Editing a minibinder against an NYN domain-containing protein

The target is an NYN domain-containing protein.

Target sequence: MQKVKKNNAYIDGANLHKGIGQLNWDFDYGKFRVWLREKYGVGQAYLFLGFISKYKALYTRLQEQGYTLVFKDITYDGKGKVKGNCDADIVVKVMKDAYEENFEQAILVSSDGDYASLVSFLLEKKKIQSVLSPALPQKCSILLKRTGVKISYLNDQKTILSGKPSDKKKKPPVRTKSHKGLSRGDGFSVQ

Starting binder sequence: NVSEMIKFFLEFLKYYLKEIAEDFFDRFSDNPSDYLFDDSSKSFSNFLKLVRKMLKVIEEFAKKQ

Predicted starting complex, target first:
Amino acid sequence: MQKVKKNNAYIDGANLHKGIGQLNWDFDYGKFRVWLREKYGVGQAYLFLGFISKYKALYTRLQEQGYTLVFKDITYDGKGKVKGNCDADIVVKVMKDAYEENFEQAILVSSDGDYASLVSFLLEKKKIQSVLSPALPQKCSILLKRTGVKISYLNDQKTILSGKPSDKKKKPPVRTKSHKGLSRGDGFSVQ
Amino acid sequence: NVSEMIKFFLEFLKYYLKEIAEDFFDRFSDNPSDYLFDDSSKSFSNFLKLVRKMLKVIEEFAKKQ
Repeated sequence: MQKVKKNNAYIDGANLHKGIGQLNWDFDYGKFRVWLREKYGVGQAYLFLGFISKYKALYTRLQEQGYTLVFKDITYDGKGKVKGNCDADIVVKVMKDAYEENFEQAILVSSDGDYASLVSFLLEKKKIQSVLSPALPQKCSILLKRTGVKISYLNDQKTILSGKPSDKKKKPPVRTKSHKGLSRGDGFSVQ
Repeated sequence: NVSEMIKFFLEFLKYYLKEIAEDFFDRFSDNPSDYLFDDSSKSFSNFLKLVRKMLKVIEEFAKKQ
């Protein structure tokens, strides 16, 4: 008998990267994938990213850790900055999977208030268990908080999610590059 | 079936449109001079992008029947 429900995690890669960059410890994506399975019963962990070819080694490592990478559409504004609509790709995937009954409940990993409509809809359908906020509580969107969804903050899980203290340089080097091309911000396109 | 998927997506879009409308009125009430379409245009542009992506999903679903 399987004792863990089959849930799906939907991870806004840019929001996650930005949020963990503001923490005072090294976030470990491998431990996060394990924690999602163990704590939340996550069978599929979808990580939405903008594709940046120089980060192929990072993407390979994330896949080996058990993430399913979804590369989103990327557009650029007049300044050469990435203007992609990360929210739309996540929303559409969640809605499709919810309609097709591909998960019991969703876990949304983002602190962005642009997901408040999705969260409210899924709450009414009893199809979301939690939001995991990469941002600290004071920086997490009030719009998400007002939905009434359970929000857990990744900073509270340092003991479980931190890499080795001496291995700060072992974090994926998504910020070792210039900002040209397909968004130099990182392997997680930011706006 | 396709009709039920469309109905499901439309039900969500009502939530989305409600949030857009409420955000617009909140900003207008606080800073009327700042509403002059820059932010509102982006909100509706994002809505249209979402609808377009949803239509693609519905179309792909219909092809699989």

Nothing here rests on binding measurements; every structure and outcome is a prediction.

Step 1. What happens when F8Q, E11Q and Y16F are made in the binder's first helix? Phe8 packs against target Met95, Ala98, Tyr99 and Phe121. Glu11 touches target Phe121 and forms a salt bridge with Lys125, though it lies near the like-charged Glu124. Tyr16 rests on target Ser117.

Result: The variant is far less likely to bind, by the model, and has no reliable pose. Polar glutamine may suit Phe8's hydrophobic surroundings poorly, but any of the edits could contribute.

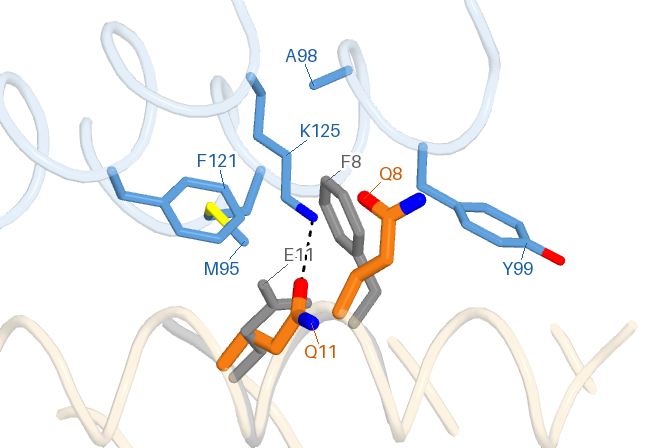
F8Q and E11Q near target Met95, Tyr99, Phe121 and Lys125, with old side chains gray, new ones orange and target residues blue. Here and below, any dashes link polar atoms that lie close in one sampled model; the text counts only contacts that most of the models share.

Step 2. How do N46L, K49Y and M54Q fare in the second helix? Asn46 and Lys49 graze target Asn85, while Met54 brushes target Val91, Val92 and Met95.

Result: By the score, this design is far inferior. Tyr49 settles against target Asn85 and Ala88, Leu46 and Gln54 make only faint contacts, and binder Lys53 stops packing on target Ala88 and Asp89. The tyrosine may crowd Lys53, or Gln54 may be too polar for its neighbors.

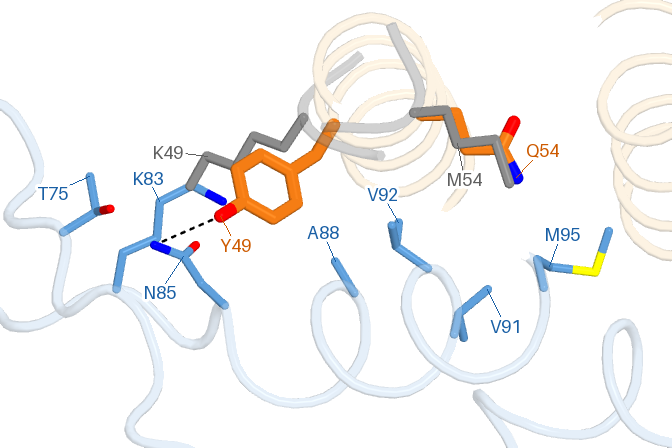
K49Y and M54Q beside target Asn85, Ala88, Val92 and Met95.

Step 3. What about E19Q, L50F and K53M? Glu19 touches target Ser117, and Leu50 sits on target Ala88 and Val91. Lys53 packs on target Ala88 and Asp89 and forms salt bridges with Asp73 and Asp89.

Result: Binding is less likely, by the model. Gln19 hydrogen-bonds to the backbone of target Ser117, and Phe50 shifts to target Val91 and Val92. Met53 keeps the packing but cannot form salt bridges. That loss, with nothing replacing the charge, may be the cost, as may the bulk of Phe50.

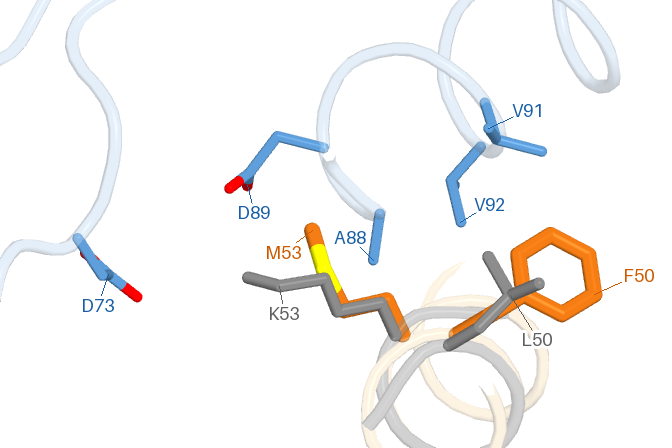
K53M and L50F among target Asp73, Ala88, Asp89, Val91 and Val92.

Step 4. What follows from E19Y and Y35D? Glu19 contacts only target Ser117, and Tyr35, in the second helix, has no lasting contact with the target.

Result: The design is superior by the score and becomes the parent sequence, carrying both edits forward. Tyr19 spreads across target Ala116, Ser117 and Leu143, while Asp35 stays clear of the interface. The ring plausibly covers this partly hydrophobic patch better than glutamate, although an indirect effect of Asp35 cannot be excluded.

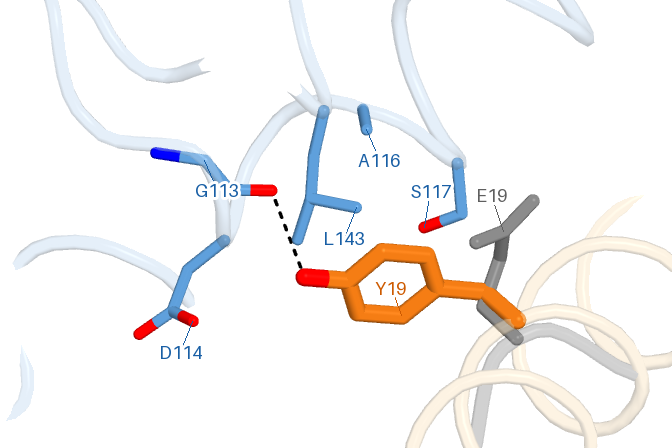
E19Y beside target Ala116, Ser117 and Leu143.

Step 5. How does the parent sequence respond to F9H, Y16F and F61Q? Phe9 lies against target Met95, Tyr16 against target Ser117, and second-helix Phe61 against target Tyr99.

Result: The model makes binding far less likely and finds no dependable pose. Two hydrophobic contacts on the same target helix turn polar, a possible cause. Y16F also appears in step 1, so its lost hydroxyl remains a suspect.

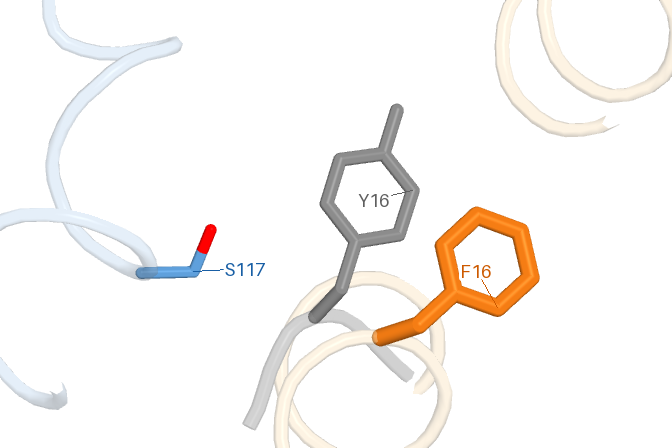
Y16F near target Ser117, with the variant overlaid on the parent's pose.

Step 6. What do M5P, E11L and Y15R do in the first helix? Met5 packs on target Tyr99 and makes a backbone hydrogen bond with it. Glu11 touches target Phe121 and pairs with Lys125, and Tyr15 covers target Ser120, Phe121 and Glu124.

Result: This variant is inferior by the score. All three positions retain some packing, and Arg15 gains a salt bridge to target Glu124. However, the bridge to target Lys125 goes, as do the backbone bonds from binder positions 1 and 5 to target Tyr99. Proline, which lacks a backbone NH, may also disturb the start of the helix.

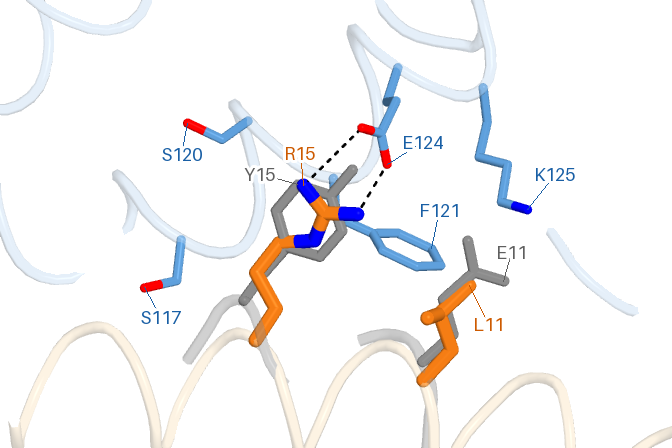
Y15R and E11L facing target Ser120, Phe121, Glu124 and Lys125.

Step 7. What comes of M5Y, Y15H and Y19N? Met5 meets target Tyr99, Tyr15 lies over target Ser120, Phe121 and Glu124, and Tyr19 covers target Ala116, Ser117 and Leu143.

Result: Binding is about as likely as before, by the model, so the parent sequence stays. His15 hydrogen-bonds to target Ser120 and the backbone of Ser117 and Phe121. Asn19 trades broad packing for a hydrogen bond to target Ser117, and Tyr5 packs on target Tyr99 without the backbone bond. Gains and losses may cancel.

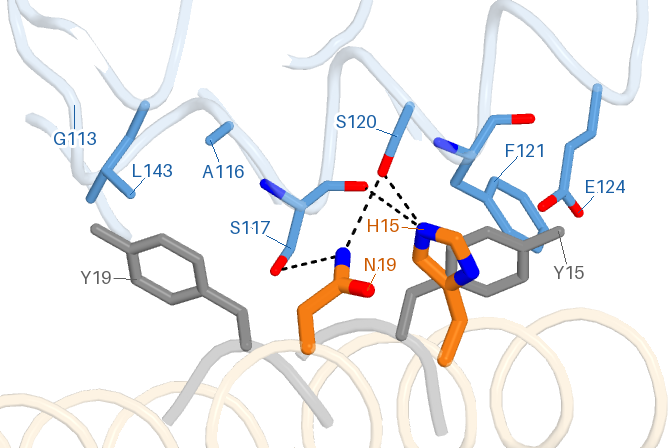
Y15H and Y19N around target Ala116, Ser117, Ser120 and Phe121.

Step 8. What is the effect of F12S, Y15K and K53Y? Phe12 reaches between two target helices, touching Val91, Met95, Ser117, Leu118 and Phe121. Tyr15 lies alongside on target Ser120, Phe121 and Glu124, and Lys53 pairs with target Asp73 and Asp89.

Result: The variant is far inferior by the score, with no trustworthy pose. Small, polar serine probably leaves Phe12's hydrophobic site unfilled, though the other edits also remove a ring and a positive charge from their sites.

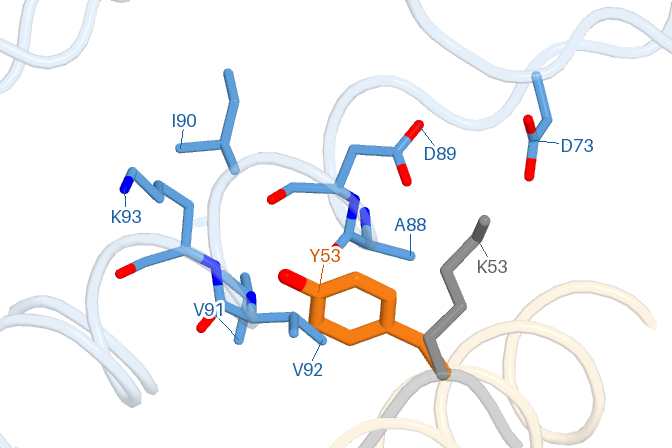
K53Y near target Asp73, Ala88 and Asp89, with the variant overlaid on the parent's pose.

Step 9. Where do K49R and L50S lead? These second-helix neighbors pack on the target, Lys49 on Asn85 and Leu50 on Ala88 and Val91.

Result: The score puts the variant level with the parent sequence, which is kept. Ser50 makes only slight contact, but Arg49 moves onto target Ala88, and binder Lys53 and Met54 both gain packing on target Val92. These neighbors may make up for the missing leucine.

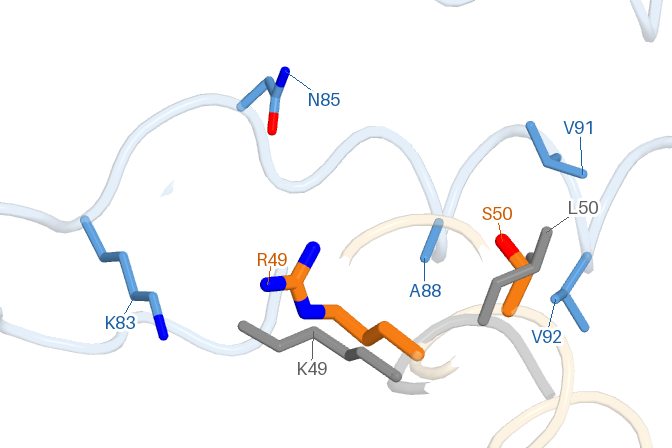
K49R and L50S near target Asn85, Ala88, Val91 and Val92.

Step 10. What about N1S and F61Y, near opposite ends of the binder? Asn1, in a loop, makes a backbone hydrogen bond with target Tyr99, and Phe61 packs against that same residue.

Result: The model sees little change in the likelihood of binding, and neither edit is adopted. Both contacts persist, presumably because a backbone bond needs no particular side chain and tyrosine preserves the aromatic ring.

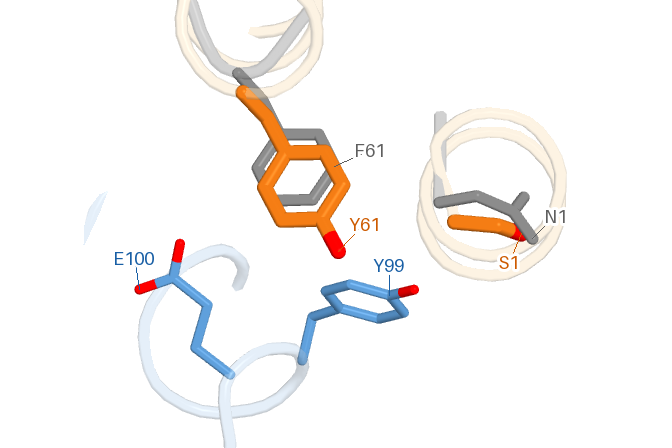
F61Y and N1S beside target Tyr99 and Glu100.

Step 11. How do F8V, Y15I and N46H compare? Phe8 contacts target Met95, Ala98, Tyr99 and Phe121, Tyr15 covers target Ser120, Phe121 and Glu124, and Asn46 skims target Asn85.

Result: They are roughly equal by the score, leaving the parent sequence in place. Val8 still reaches target Tyr99 and Phe121, and Ile15 touches target Ser117 and Phe121. His46 packs on target Asn85 and Cys86 and hydrogen-bonds to the latter's backbone. Smaller hydrophobic residues seem tolerable at 8 and 15, perhaps with help from His46.

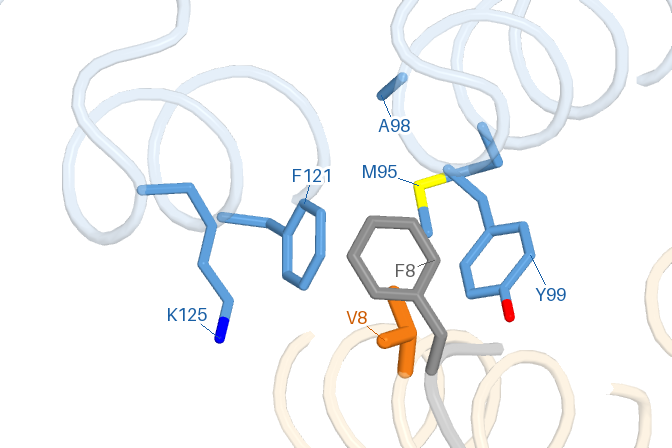
F8V among target Met95, Ala98, Tyr99 and Phe121.

Step 12. What happens with Y15H, K42R and L50V? Tyr15 rests on target Ser120, Phe121 and Glu124. In the second helix, Lys42 has no persistent target contact, and Leu50 sits on target Ala88 and Val91.

Result: This design is more likely to bind, by the model, and all three edits enter the parent sequence. His15 makes the hydrogen bonds seen in step 7, now with Tyr19 retained. Arg42 forms a salt bridge with target Asp114, and Val50 keeps leucine's contacts. Adding polar partners while preserving most packing probably helps, but no single edit can take the credit.

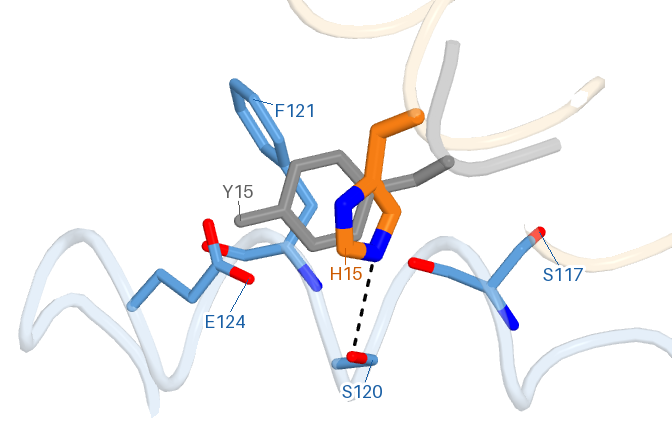
Y15H beside target Ser117, Ser120, Phe121 and Glu124.

Step 13. What do K49R and K53L do together? Lys49 grazes target Asn85 and Ala88. Lys53 pairs with target Asp73 and Asp89 and packs on Ala88, Asp89 and Val92.

Result: By the score, the two designs are comparable, and the parent sequence stands. Leu53 retains the packing, while Arg49 takes over the salt bridge to target Asp89 and hydrogen-bonds to the backbone of Asn85. This suggests the positive charge can come from either turn of the binder's helix.

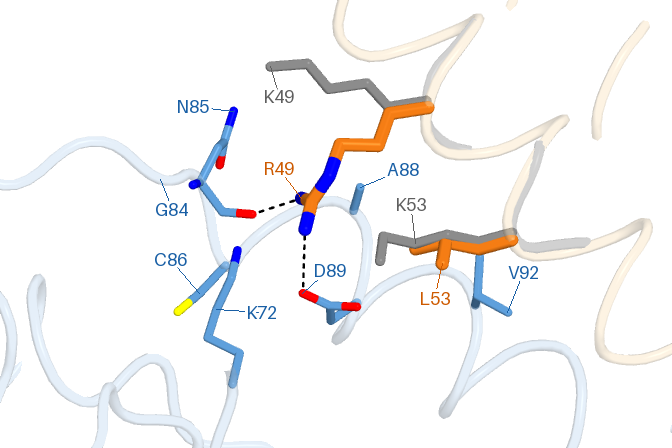
K53L and K49R near target Asn85, Ala88, Asp89 and Val92.

Step 14. How does the binder take E4M, F12L and K49T? First-helix Glu4 touches target Tyr99, Phe12 contacts target Val91, Met95, Leu118 and Phe121, and Lys49 brushes target Asn85 and Ala88.

Result: The model rates binding as less likely. Met4 and Thr49 pack on their predecessors' partners, but Leu12 no longer reaches target Val91. Binder Phe9 also loses target Lys96, and binder Met54 loses target Val92. An underfilled site at position 12 is a plausible cause, consistent with step 8, though neither step isolates it.

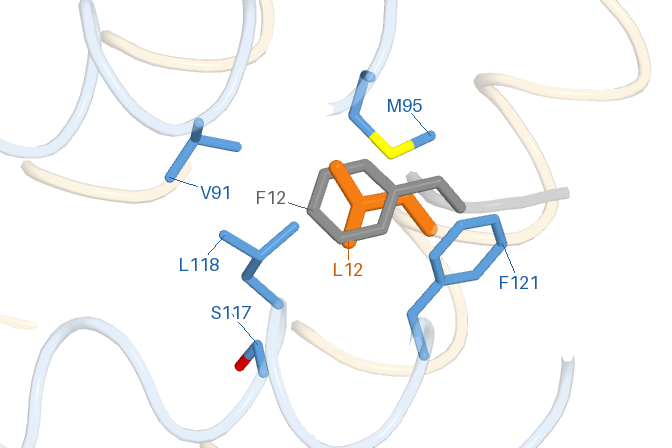
F12L among target Val91, Met95, Leu118 and Phe121.

Step 15. What follows from Y16T, D23L and N46L? Tyr16 leans on target Ser117, first-helix Asp23 has no regular target contact, and Asn46 just reaches target Asp114.

Result: The variant is neither superior nor inferior by the score and is set aside. Thr16 packs on and hydrogen-bonds to target Ser117, Leu23 grazes target Leu143, and Leu46 packs on target Asp87, Ala88 and Asp114. Binder Lys53 loses its bridge to target Asp73, which may offset these gains.

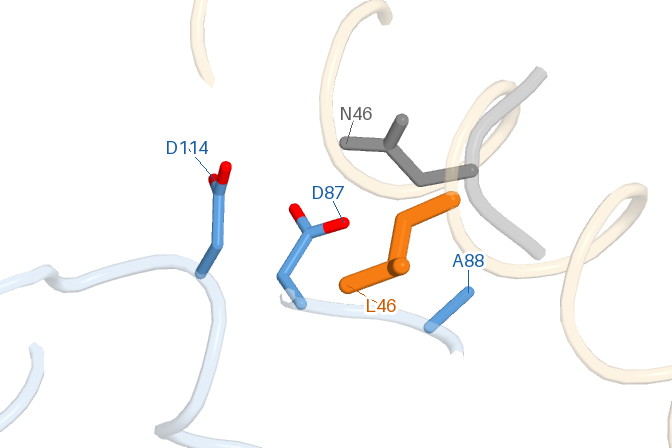
N46L beside target Asp87, Ala88 and Asp114.

Step 16. What is the effect of F9Y and V50S? Phe9 packs against target Met95 and Lys96, and Val50 against target Ala88 and Val91.

Result: Binding becomes far less likely, by the model. Tyr9 keeps only target Met95, Ser50 makes scant contact, and binder Arg42 loses its bridge to target Asp114. Serine at 50 is tolerated in step 9, so either the hydroxyl on Tyr9 is costly or Ser50 depends on its neighbors, such as Arg49 in that step.

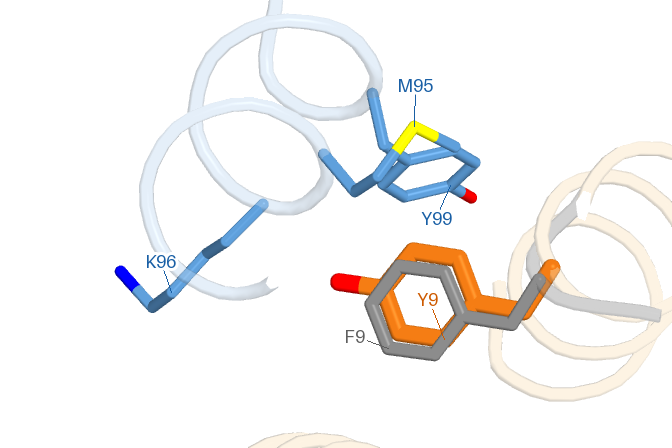
F9Y near target Met95, Lys96 and Tyr99.

The best design overall comes from step 12 and carries Y15H, E19Y, Y35D, K42R and L50V. It is superior to the start by the score, and its interface is predicted with confidence.

Final binder sequence: NVSEMIKFFLEFLKHYLKYIAEDFFDRFSDNPSDDLFDDSSRSFSNFLKVVRKMLKVIEEFAKKQ

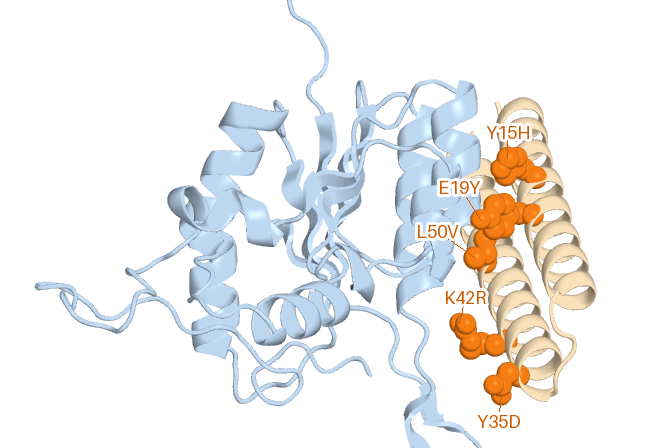
The final complex, with the target pale blue, the binder pale orange and side chains that differ from the start as orange spheres.

The predictions favor a hydrophobic center laid across target Val91, Met95, Tyr99, Leu118 and Phe121. On the binder, that means phenylalanine at 9 and 12, a hydrophobic residue at 8, and an aromatic ring at 61. Met54 and valine or leucine at 50 extend this surface along the target helix bearing Ala88 and Val92.

Around that center, the model favors matched polar partners: binder His15 for target Ser120 and the nearby backbone, Glu11 for target Lys125, Arg42 for target Asp114, and a positive side chain at 53 or 49 for target Asp89. Binder Tyr19 usefully covers target Ala116 and Ser117, while position 1 accepts either asparagine or serine.

The predictions argue against polar replacements at binder positions 8, 9 and 54, a smaller side chain at 12, proline at 5, and leaving target Asp89 or Lys125 without an opposite charge. Each of these edits comes bundled with others, so the cautions remain inferences.